# Side-chain replacements in a minibinder against a Paenibacillus RNase H domain

The target is an RNase H type-1 domain-containing protein from Paenibacillus.

Target sequence: MNTTYQDKLIKQAYTVTSIRQNIINTGQISLYCDYAGFASLNKYGVACCLVHNRSISVTAKQLHNTEDFGSIYGELQAIAFSLELLAQALQQQQPKIAVIYTDCSTIDLILAKDYFADLRCQTLRDEIQQTIQELKLSRPEVTVIIRYISRHKKNNALHQMAHHAARASIR

Starting binder: MKEFKKLLKKYEKGTKAERVQLAIEVLDLAEEIFNVLGDDELFEAIDDADDAVEDYDAGNVSAKEVKKRLEKVVKVIEEKLSQ

Here is the predicted structure of the unmutated complex.
């Protein structure tokens, strides 16, 4: 069941052609992820808004035992969460392409980087890449892409929905 | 409306962590009212305040700016409930 807040964002999403096309697309699963945290409260959460074939699904979870190691670690956790949901969706759906949208503007550099000062970031990044490779082997017909989407664009209603859900998970 | 005023008074006197927690409580209550009203002006006010709380926690915005936006949320609620 959608909240009134979610219903308003869904209406806004349909007003933007590219976002509406992602919602109705049967050949593409689109996952909009986000991370939210309040360092002063030591509370963190992740969420994903998954759209495919006129279906919009928002899933969130609170992160436990996470210290604040910066926004990069949080963004990687959101991407990893989205890959879990994608793997579940692929059990029932046969898209040609799956796109995970992140507001991490440096995501291409992070995925290509050889070393991280924080081993937790390196481990999580390596796990993300391993998961993508496993999906490639089990579902070679599905192309999986991780892509940057700007947070500042007013018409990111699906990403905004993920952000709200991540924040709500830690309230 | 007494609940909002009580929370905002506590916000003024709080530490950083207390201010973030109290701001969240104000916004949770406001969202419950928004879920009943569906009002566009209230939607925007809540969204603006929510961003300010996140920025305040990150050290990018002042406690006064957060209070200003929380007061705007309460003002909109008062106006809509009096109609």
């Amino acid at each position: 069941m959608n909240t009134t807040y979610q219903d308003k964002l869904i209406k806004q999403a349909y007003t933007v052609t590219s976002i509406r096309q992602n919602i109705i697309n049967t050949g593409q699963i689109s996952l909009y992820c986000d991370y939210a945290g309040f360092a002063s409260l030591n509370k963190y959460g992740v969420a994903c808004c998954l759209v495919h074939n006129r279906s919009i699904s928002v899933t969130a979870k609170q992160l436990h035992n996470t210290e604040d190691f910066g926004s990069i670690y949080g963004e990687l956790q959101a991407i990893a969460f989205s890959l879990e949901l994608l793997a579940q969706a692929l059990q029932q759906q046969q898209p040609k392409i799956a796109v995970i949208y992140t507001d991490c503007s440096t995501i291409d550099l992070i995925l290509a980087k050889d070393y991280f000062a924080d081993l937790r970031c390196q481990t999580l990044r390596d796990e993300i890449q391993q998961t993508i490779q496993e999906l490639k082997l089990s579902r070679p017909e599905v192309t999986v892409i991780i892509r940057y989407i700007s947070r500042h664009k007013k018409n990111n209603a699906l990403h905004q929905m993920a952000h709200h859900a991540a924040r709500a998970s830690i309230r | 409306m007494k609940e909002f005023k009580k929370l905002l008074k506590k916000y003024e006197k709080g530490t950083k962590a207390e201010r973030v927690q109290l701001a969240i409580e104000v916004l949770d209550l406001a969202e419950e009212i928004f879920n009943v009203l569906g009002d566009d002006e209230l939607f925007e006010a809540i969204d603006d305040a929510d961003d300010a709380v996140e920025d305040y926690d990150a050290g990018n915005v002042s406690a006064k700016e957060v209070k200003k936006r929380l007061e705007k949320v309460v003002k909109v609620i008062e106006e809509k409930l009096s109609q």

Every structure and outcome here comes from computational prediction, and none has been measured in an experiment.

## Trial 1: Phe34 to Trp, Asp40 to Glu

The binder's Phe34 rests against target Thr4, Tyr5 and Lys8, and its Asp40 forms a salt bridge with Lys8. Replacing both is expected to hurt. The model cannot place this binder reliably, so the contacts offer no explanation.

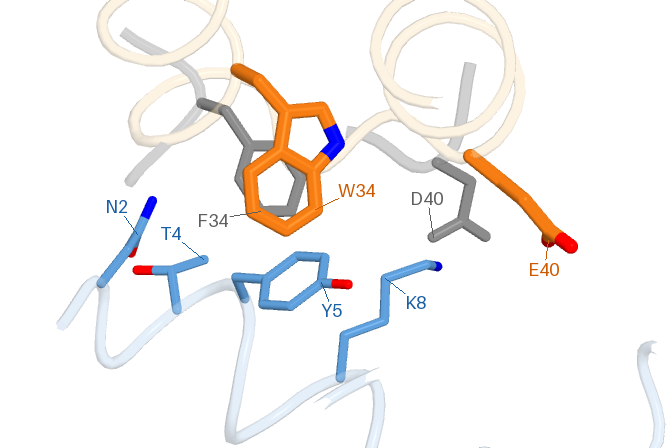
Phe34 to Trp and Asp40 to Glu near Thr4, Tyr5 and Lys8, with old side chains gray, new ones orange and target residues blue. Each close-up shows one of several predicted models, with close polar atoms joined by dashes; the text goes by what most predictions agree on, which may be fewer bonds.

## Trial 2: Asp28 to Asn, Asp40 to Tyr

Both binder aspartates make salt bridges, Asp28 to target Arg171 and Asp40 to Lys8. The modelled interface deteriorates. Asn28 hydrogen-bonds to the Arg171 backbone and Tyr40 lies against Lys8 and Leu9, but these contacts may not make up for the lost charge pairing.

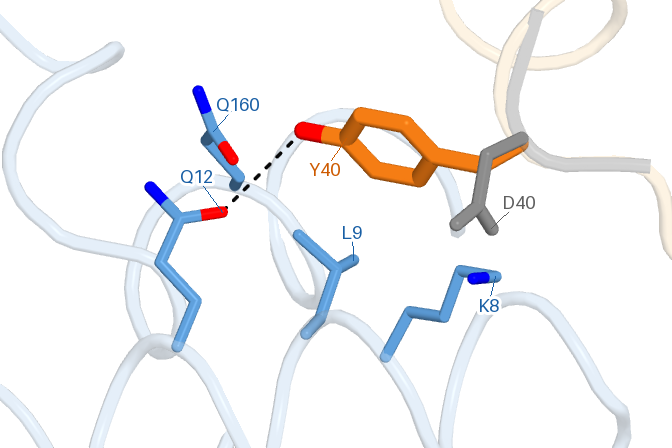
Asp40 to Tyr near target Lys8 and Leu9, with the old binder superimposed on the new pose.

## Trial 3: Ile24 to Leu, Asp28 to Ser

In the binder's second helix, Ile24 touches target Phe38 and Arg171, while Asp28 pairs with Arg171. The variant is a better predicted binder and becomes the running best. Leu24 keeps Phe38, Ser28 only grazes Arg171, and binder Asp47 and Asp51 gain salt bridges to Arg167. The Asp28 bridge seems dispensable, though neither replacement can be credited alone.

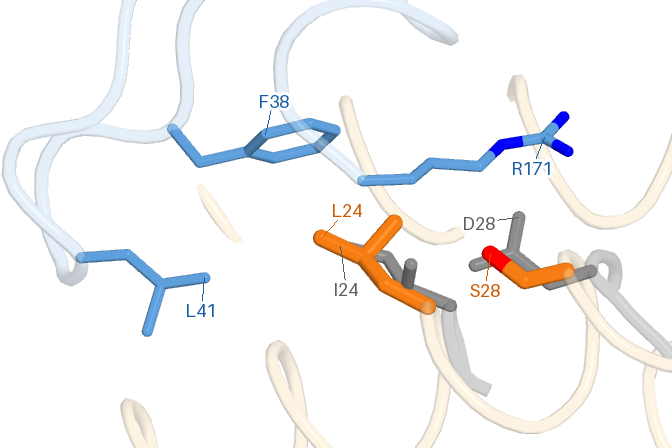
Ile24 to Leu and Asp28 to Ser beside target Phe38, Leu41 and Arg171.

## Trial 4: Asp50 to Glu

Asp50, in the binder's third helix, leans on target Arg167 and pairs with Arg171. The prediction is essentially unchanged, so Asp stays. Glu50 bridges both arginines, but binder Glu54 loses its contacts with His163 and its packing on Arg167, perhaps cancelling the gain.

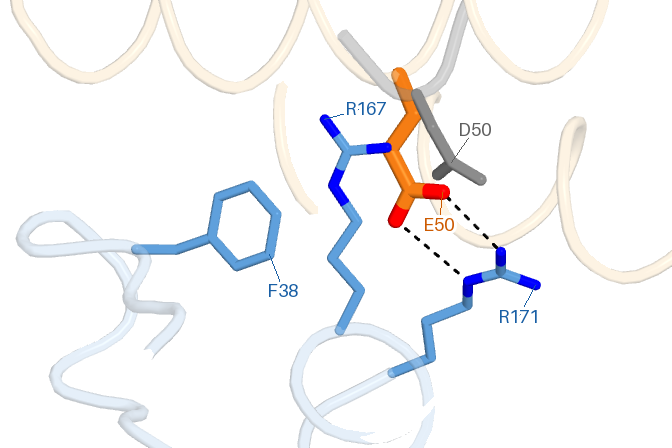
Asp50 to Glu with target Arg167 and Arg171.

## Trial 5: Phe43 to Met

Binder Phe43 sits against Tyr5, Lys8 and Leu9 on a target helix. Met comes out ahead in the prediction and joins the running best. It touches the same residues, while binder Gly38 gains a backbone hydrogen bond to Lys8. A flexible hydrophobic chain may let this region settle more comfortably than a rigid ring does.

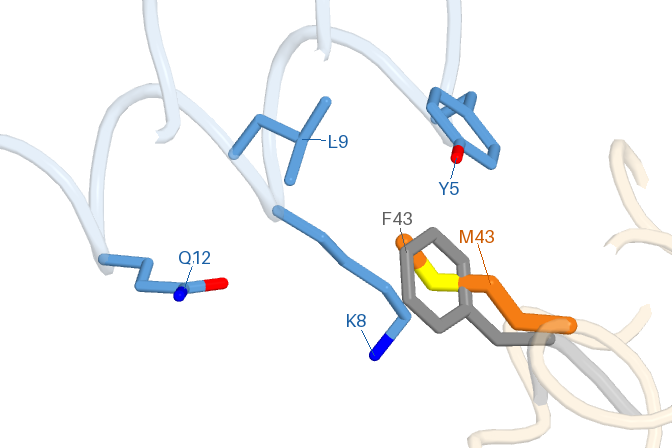
Phe43 to Met against target Tyr5, Lys8 and Leu9.

## Trial 6: Ile46 to Thr, Asp47 to Asn

Binder Ile46 brushes target Arg171, and Asp47 contacts and hydrogen-bonds to Tyr5. The pair ranks worse. Asn47 preserves those interactions, while Thr46 has no consistent partner. Losing negative charge near a basic surface could be responsible, as could threonine's weaker preference for helices.

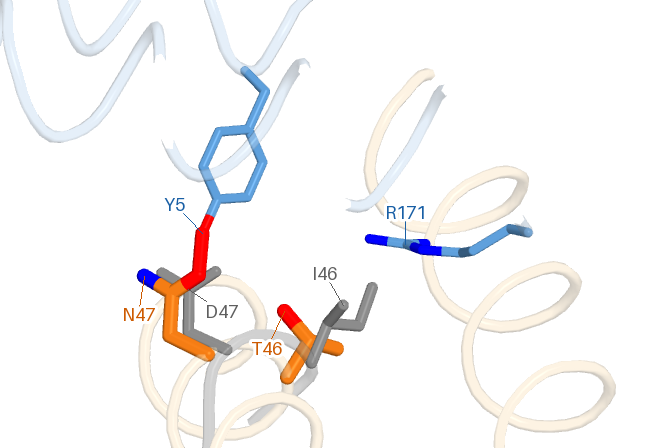
Ile46 to Thr and Asp47 to Asn near target Tyr5 and Arg171.

## Trial 7: Val20 to Ile, Leu24 to Phe

The binder's Val20 meets target Phe38 and Leu41, and its Leu24 meets Phe38 and Arg171. Enlarging both gives a poorer predicted binder. Phe24 now reaches Leu41, but Ile20 and binder Val53 lose Phe38, suggesting that the added bulk disturbs a snug hydrophobic patch.

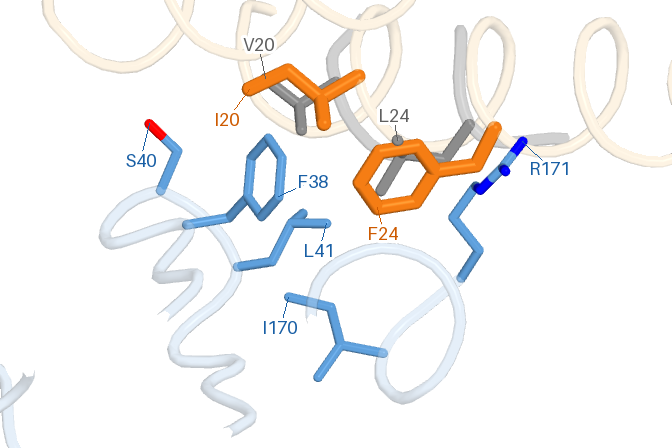
Val20 to Ile and Leu24 to Phe around target Phe38, Leu41 and Arg171.

## Trial 8: Glu31 to Leu

Binder Glu31 hydrogen-bonds to target His164 and forms a salt bridge with Arg171. Leu comes out behind in the prediction. It can make neither interaction and hardly reaches Arg171, so this site probably needs a polar, ideally acidic, group.

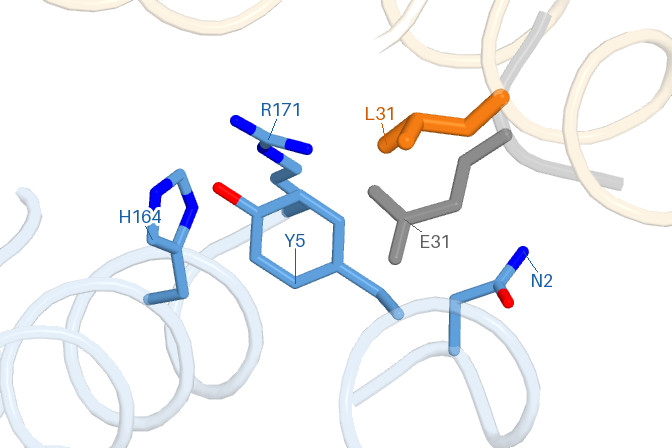
Glu31 to Leu near target His164 and Arg171.

## Trial 9: Gln21 to Phe

Binder Gln21 lies against target Leu41. The replacement ranks about level and is not kept. Phe21 only skims Leu41, so its greater hydrophobicity apparently goes unused.

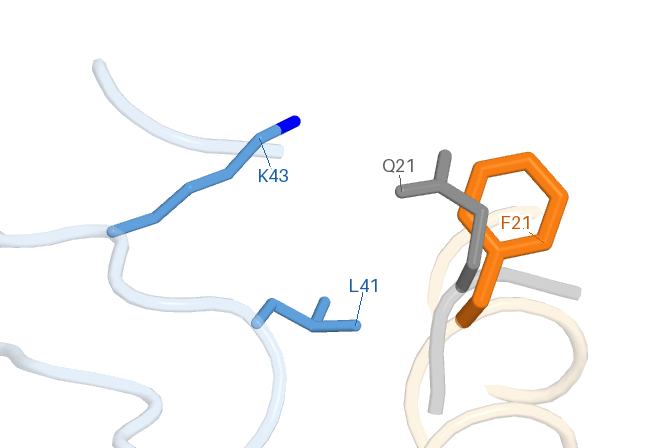
Gln21 to Phe near target Leu41 and Lys43.

## Trial 10: Glu31 to Leu, Phe34 to Ala

Binder Glu31 engages target His164 and Arg171, while Phe34 covers Thr4, Tyr5 and Lys8. The modelled interface deteriorates sharply. Leu31 again loses the polar bonds, Ala34 makes no lasting contact, and the binder's backbone bonds to Thr4 and Lys8 disappear. The drop exceeds that for Leu31 alone, suggesting that the ring at 34 matters too.

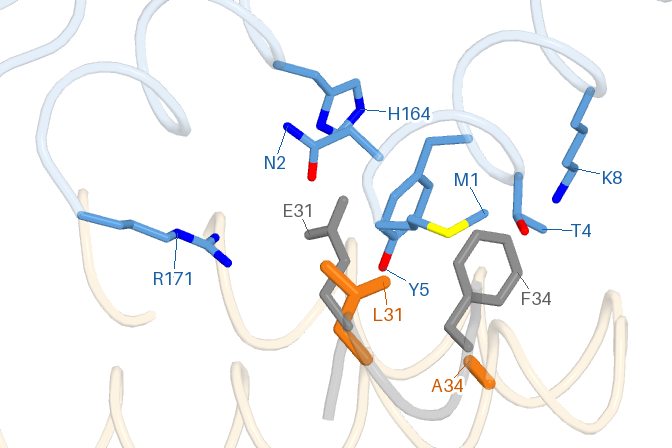
Glu31 to Leu and Phe34 to Ala near target Thr4, Tyr5, Lys8, His164 and Arg171.

## Trial 11: Leu27 to Trp, Asp51 to His

Binder Leu27 touches target Arg171, and Asp51 pairs with Arg167. These replacements are expected to hurt badly. Trp27 spreads across His164, Arg167, Ala168 and Arg171, but His51 has no stable partner and binder Asp50 loses its Arg171 bridge. The extra packing seems a poor trade for salt bridges.

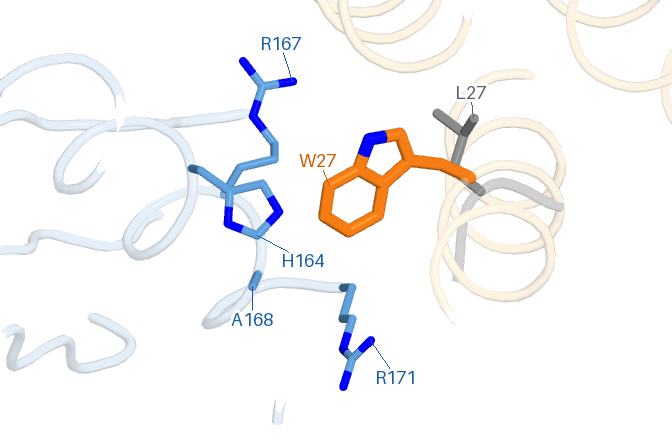
Leu27 to Trp against target His164, Arg167, Ala168 and Arg171.

## Trial 12: Phe34 to Met, Asp51 to Ser

The binder's Phe34 spans target Thr4, Tyr5 and Lys8, and its Asp51 bridges to Arg167. This variant ranks worse. Met34 retains only Tyr5, and Ser51 scarcely meets Arg167, although binder Asp47 picks up a bridge there. Either loss could account for the result.

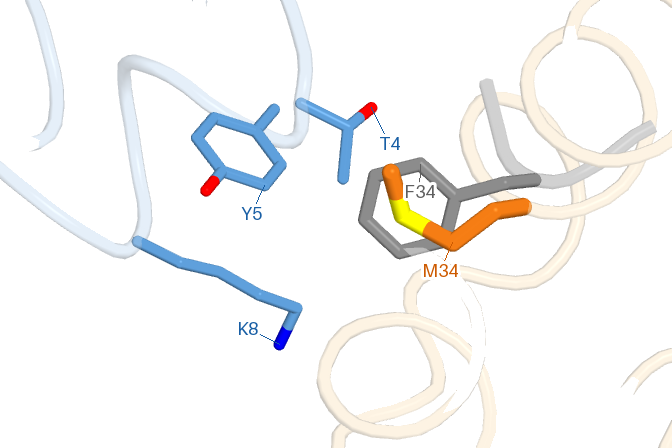
Phe34 to Met beside target Thr4, Tyr5 and Lys8.

## Trial 13: Leu27 to Phe, Phe34 to Leu

Binder Leu27 rests on target Arg171, and Phe34 on Thr4, Tyr5 and Lys8. Swapping them yields a poorer predicted binder. Phe27 finds no new partner, and Leu34 keeps Thr4 and Tyr5 but not Lys8. An aliphatic chain may fit there less well than a ring, though Phe27 could also be the cause.

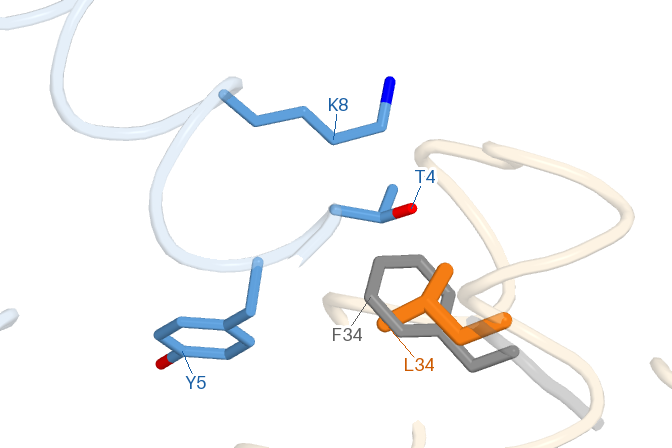
Phe34 to Leu beside target Thr4, Tyr5 and Lys8.

## Trial 14: Gln21 to Ser

Binder Gln21 contacts target Leu41. The prediction hardly moves, and Gln stays. Ser21 still touches Leu41, and with both a small polar residue and a large aromatic tolerated, this position seems to contribute little.

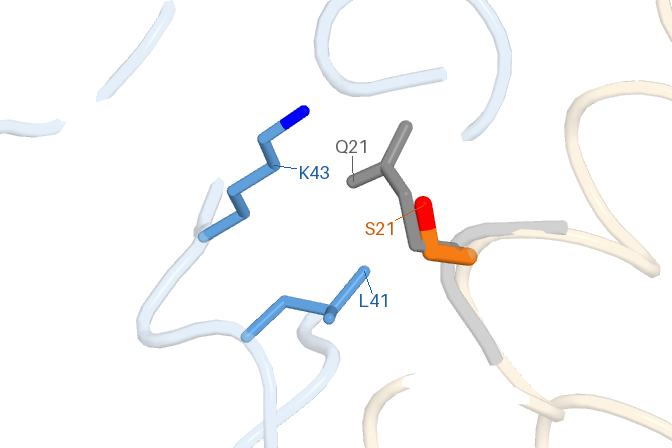
Gln21 to Ser near target Leu41 and Lys43.

## Trial 15: Gly38 to Val, Asp50 to Pro

Gly38, in a binder loop, makes a backbone hydrogen bond to target Lys8. Binder Asp50 makes one to Arg167 and also pairs with Arg171. The variant falls far behind in the prediction. All these bonds vanish, leaving Val38 grazing Thr4 and Pro50 against Arg167. Valine may restrict the loop, while proline removes a charge and probably strains the helix.

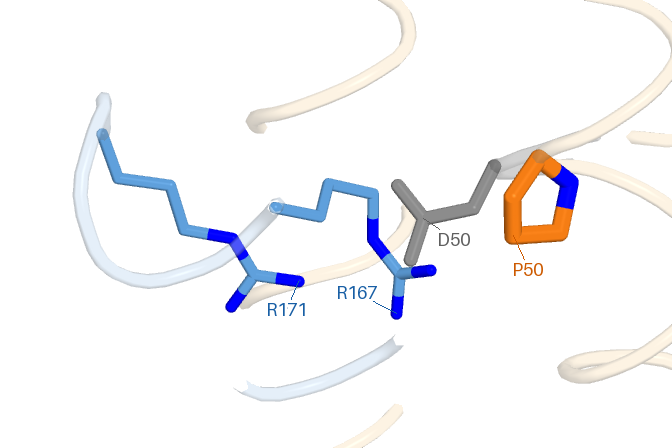
Asp50 to Pro near target Arg167 and Arg171.

## Trial 16: Phe34 to Tyr, Asp50 to Glu

Binder Phe34 contacts target Thr4, Tyr5 and Lys8, while Asp50 engages Arg167 and Arg171. The modelled interface improves, and both replacements enter the running best. Tyr34 holds Thr4 and Tyr5, and Glu50 lies along Arg167 while bridging to Arg171. No new partner explains the gain. Glu50 was neutral in an earlier design, so its effect may depend on the residues around it.

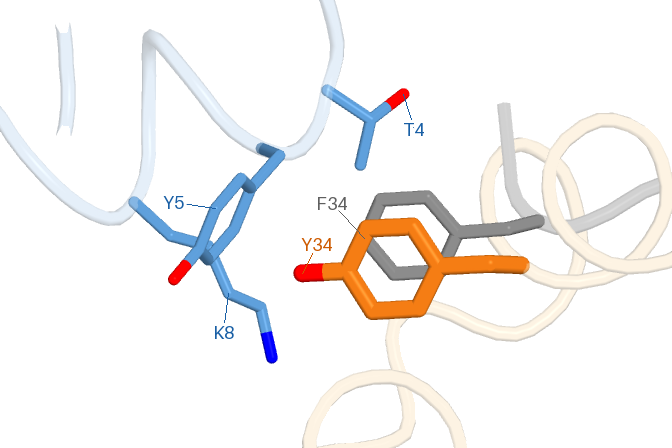
Phe34 to Tyr beside target Thr4, Tyr5 and Lys8.

## Trial 17: Ala17 to Asp, Asp40 to Pro

The binder's Ala17 touches target Ser40, and the binder's Asp40 pairs with Lys8. The result is a much poorer predicted binder. Asp17 still meets Ser40, but Pro40 loses the salt bridge, and hydrogen bonds to Thr4 and Gln160 go too. Proline may distort this end of the third helix, though the new charge at 17 could contribute.

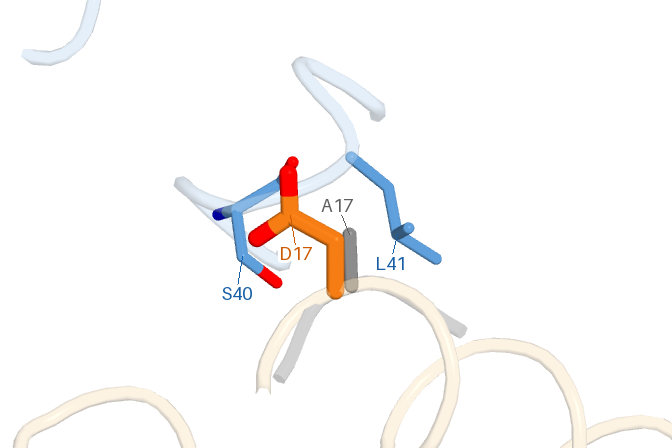
Ala17 to Asp near target Ser40 and Leu41.

## Trial 18: Glu50 to Asp

Binder Glu50 lies along target Arg167 and bridges to Arg171. Restoring Asp ranks far worse, so Glu stays. Asp50 makes the same contacts, which leaves the drop unexplained, although the longer chain might offer better geometry. Tyr34 evidently does not deliver the earlier predicted gain without Glu50.

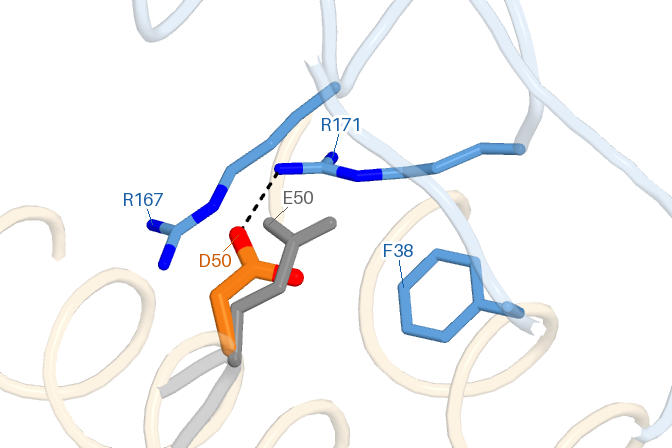
Glu50 to Asp with target Arg167 and Arg171.

## The overall best and what the target wants

The best design comes from trial 16 and carries Ile24 to Leu, Asp28 to Ser, Phe34 to Tyr, Phe43 to Met and Asp50 to Glu. It is a far better predicted binder than the start, with a confidently modelled interface.

Final binder: MKEFKKLLKKYEKGTKAERVQLALEVLSLAEEIYNVLGDDELMEAIDDAEDAVEDYDAGNVSAKEVKKRLEKVVKVIEEKLSQ

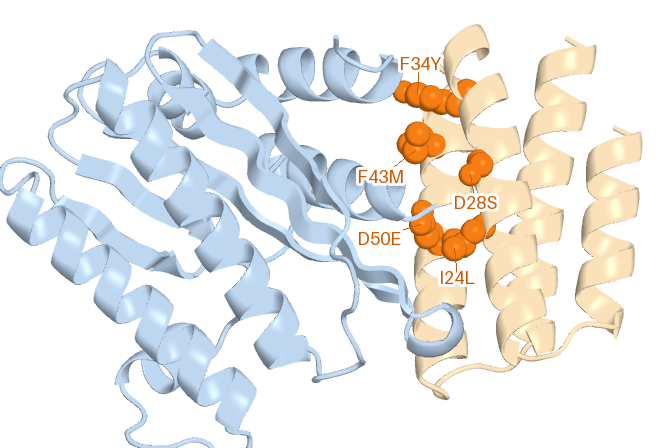
The final complex, with the target pale blue, the binder pale orange and side chains that differ from the start as orange spheres.

The predictions favor acidic binder residues facing target His164, Arg167 and Arg171. Glu31 and Glu50 have the most direct support, with Asp51 and Glu54 also pairing with Arg167. Position 28 can do without its charge, at least alongside Leu24.

Around target Phe38 and Leu41, they favor modest hydrophobic residues: binder Val20, Leu24 and Val53. Binder Asp57 hydrogen-bonds to nearby Ala39 and Ser40, though it was never varied, and position 21 is permissive.

Against target Thr4, Tyr5 and Lys8, the favored arrangement is Met43 with Phe or Tyr at 34, the Tyr accompanied by Glu50. Binder Gly38 and Asp40 hold Lys8 through a backbone hydrogen bond and a salt bridge.

The predictions disfavor Leu at 31 and, in the final design, Asp at 50. Extra bulk at 20, 24 or 27, a non-aromatic residue or Trp at 34, loss of the acid at 40, 47 or 51, and proline in the third helix also look risky, though each was tried only alongside another replacement.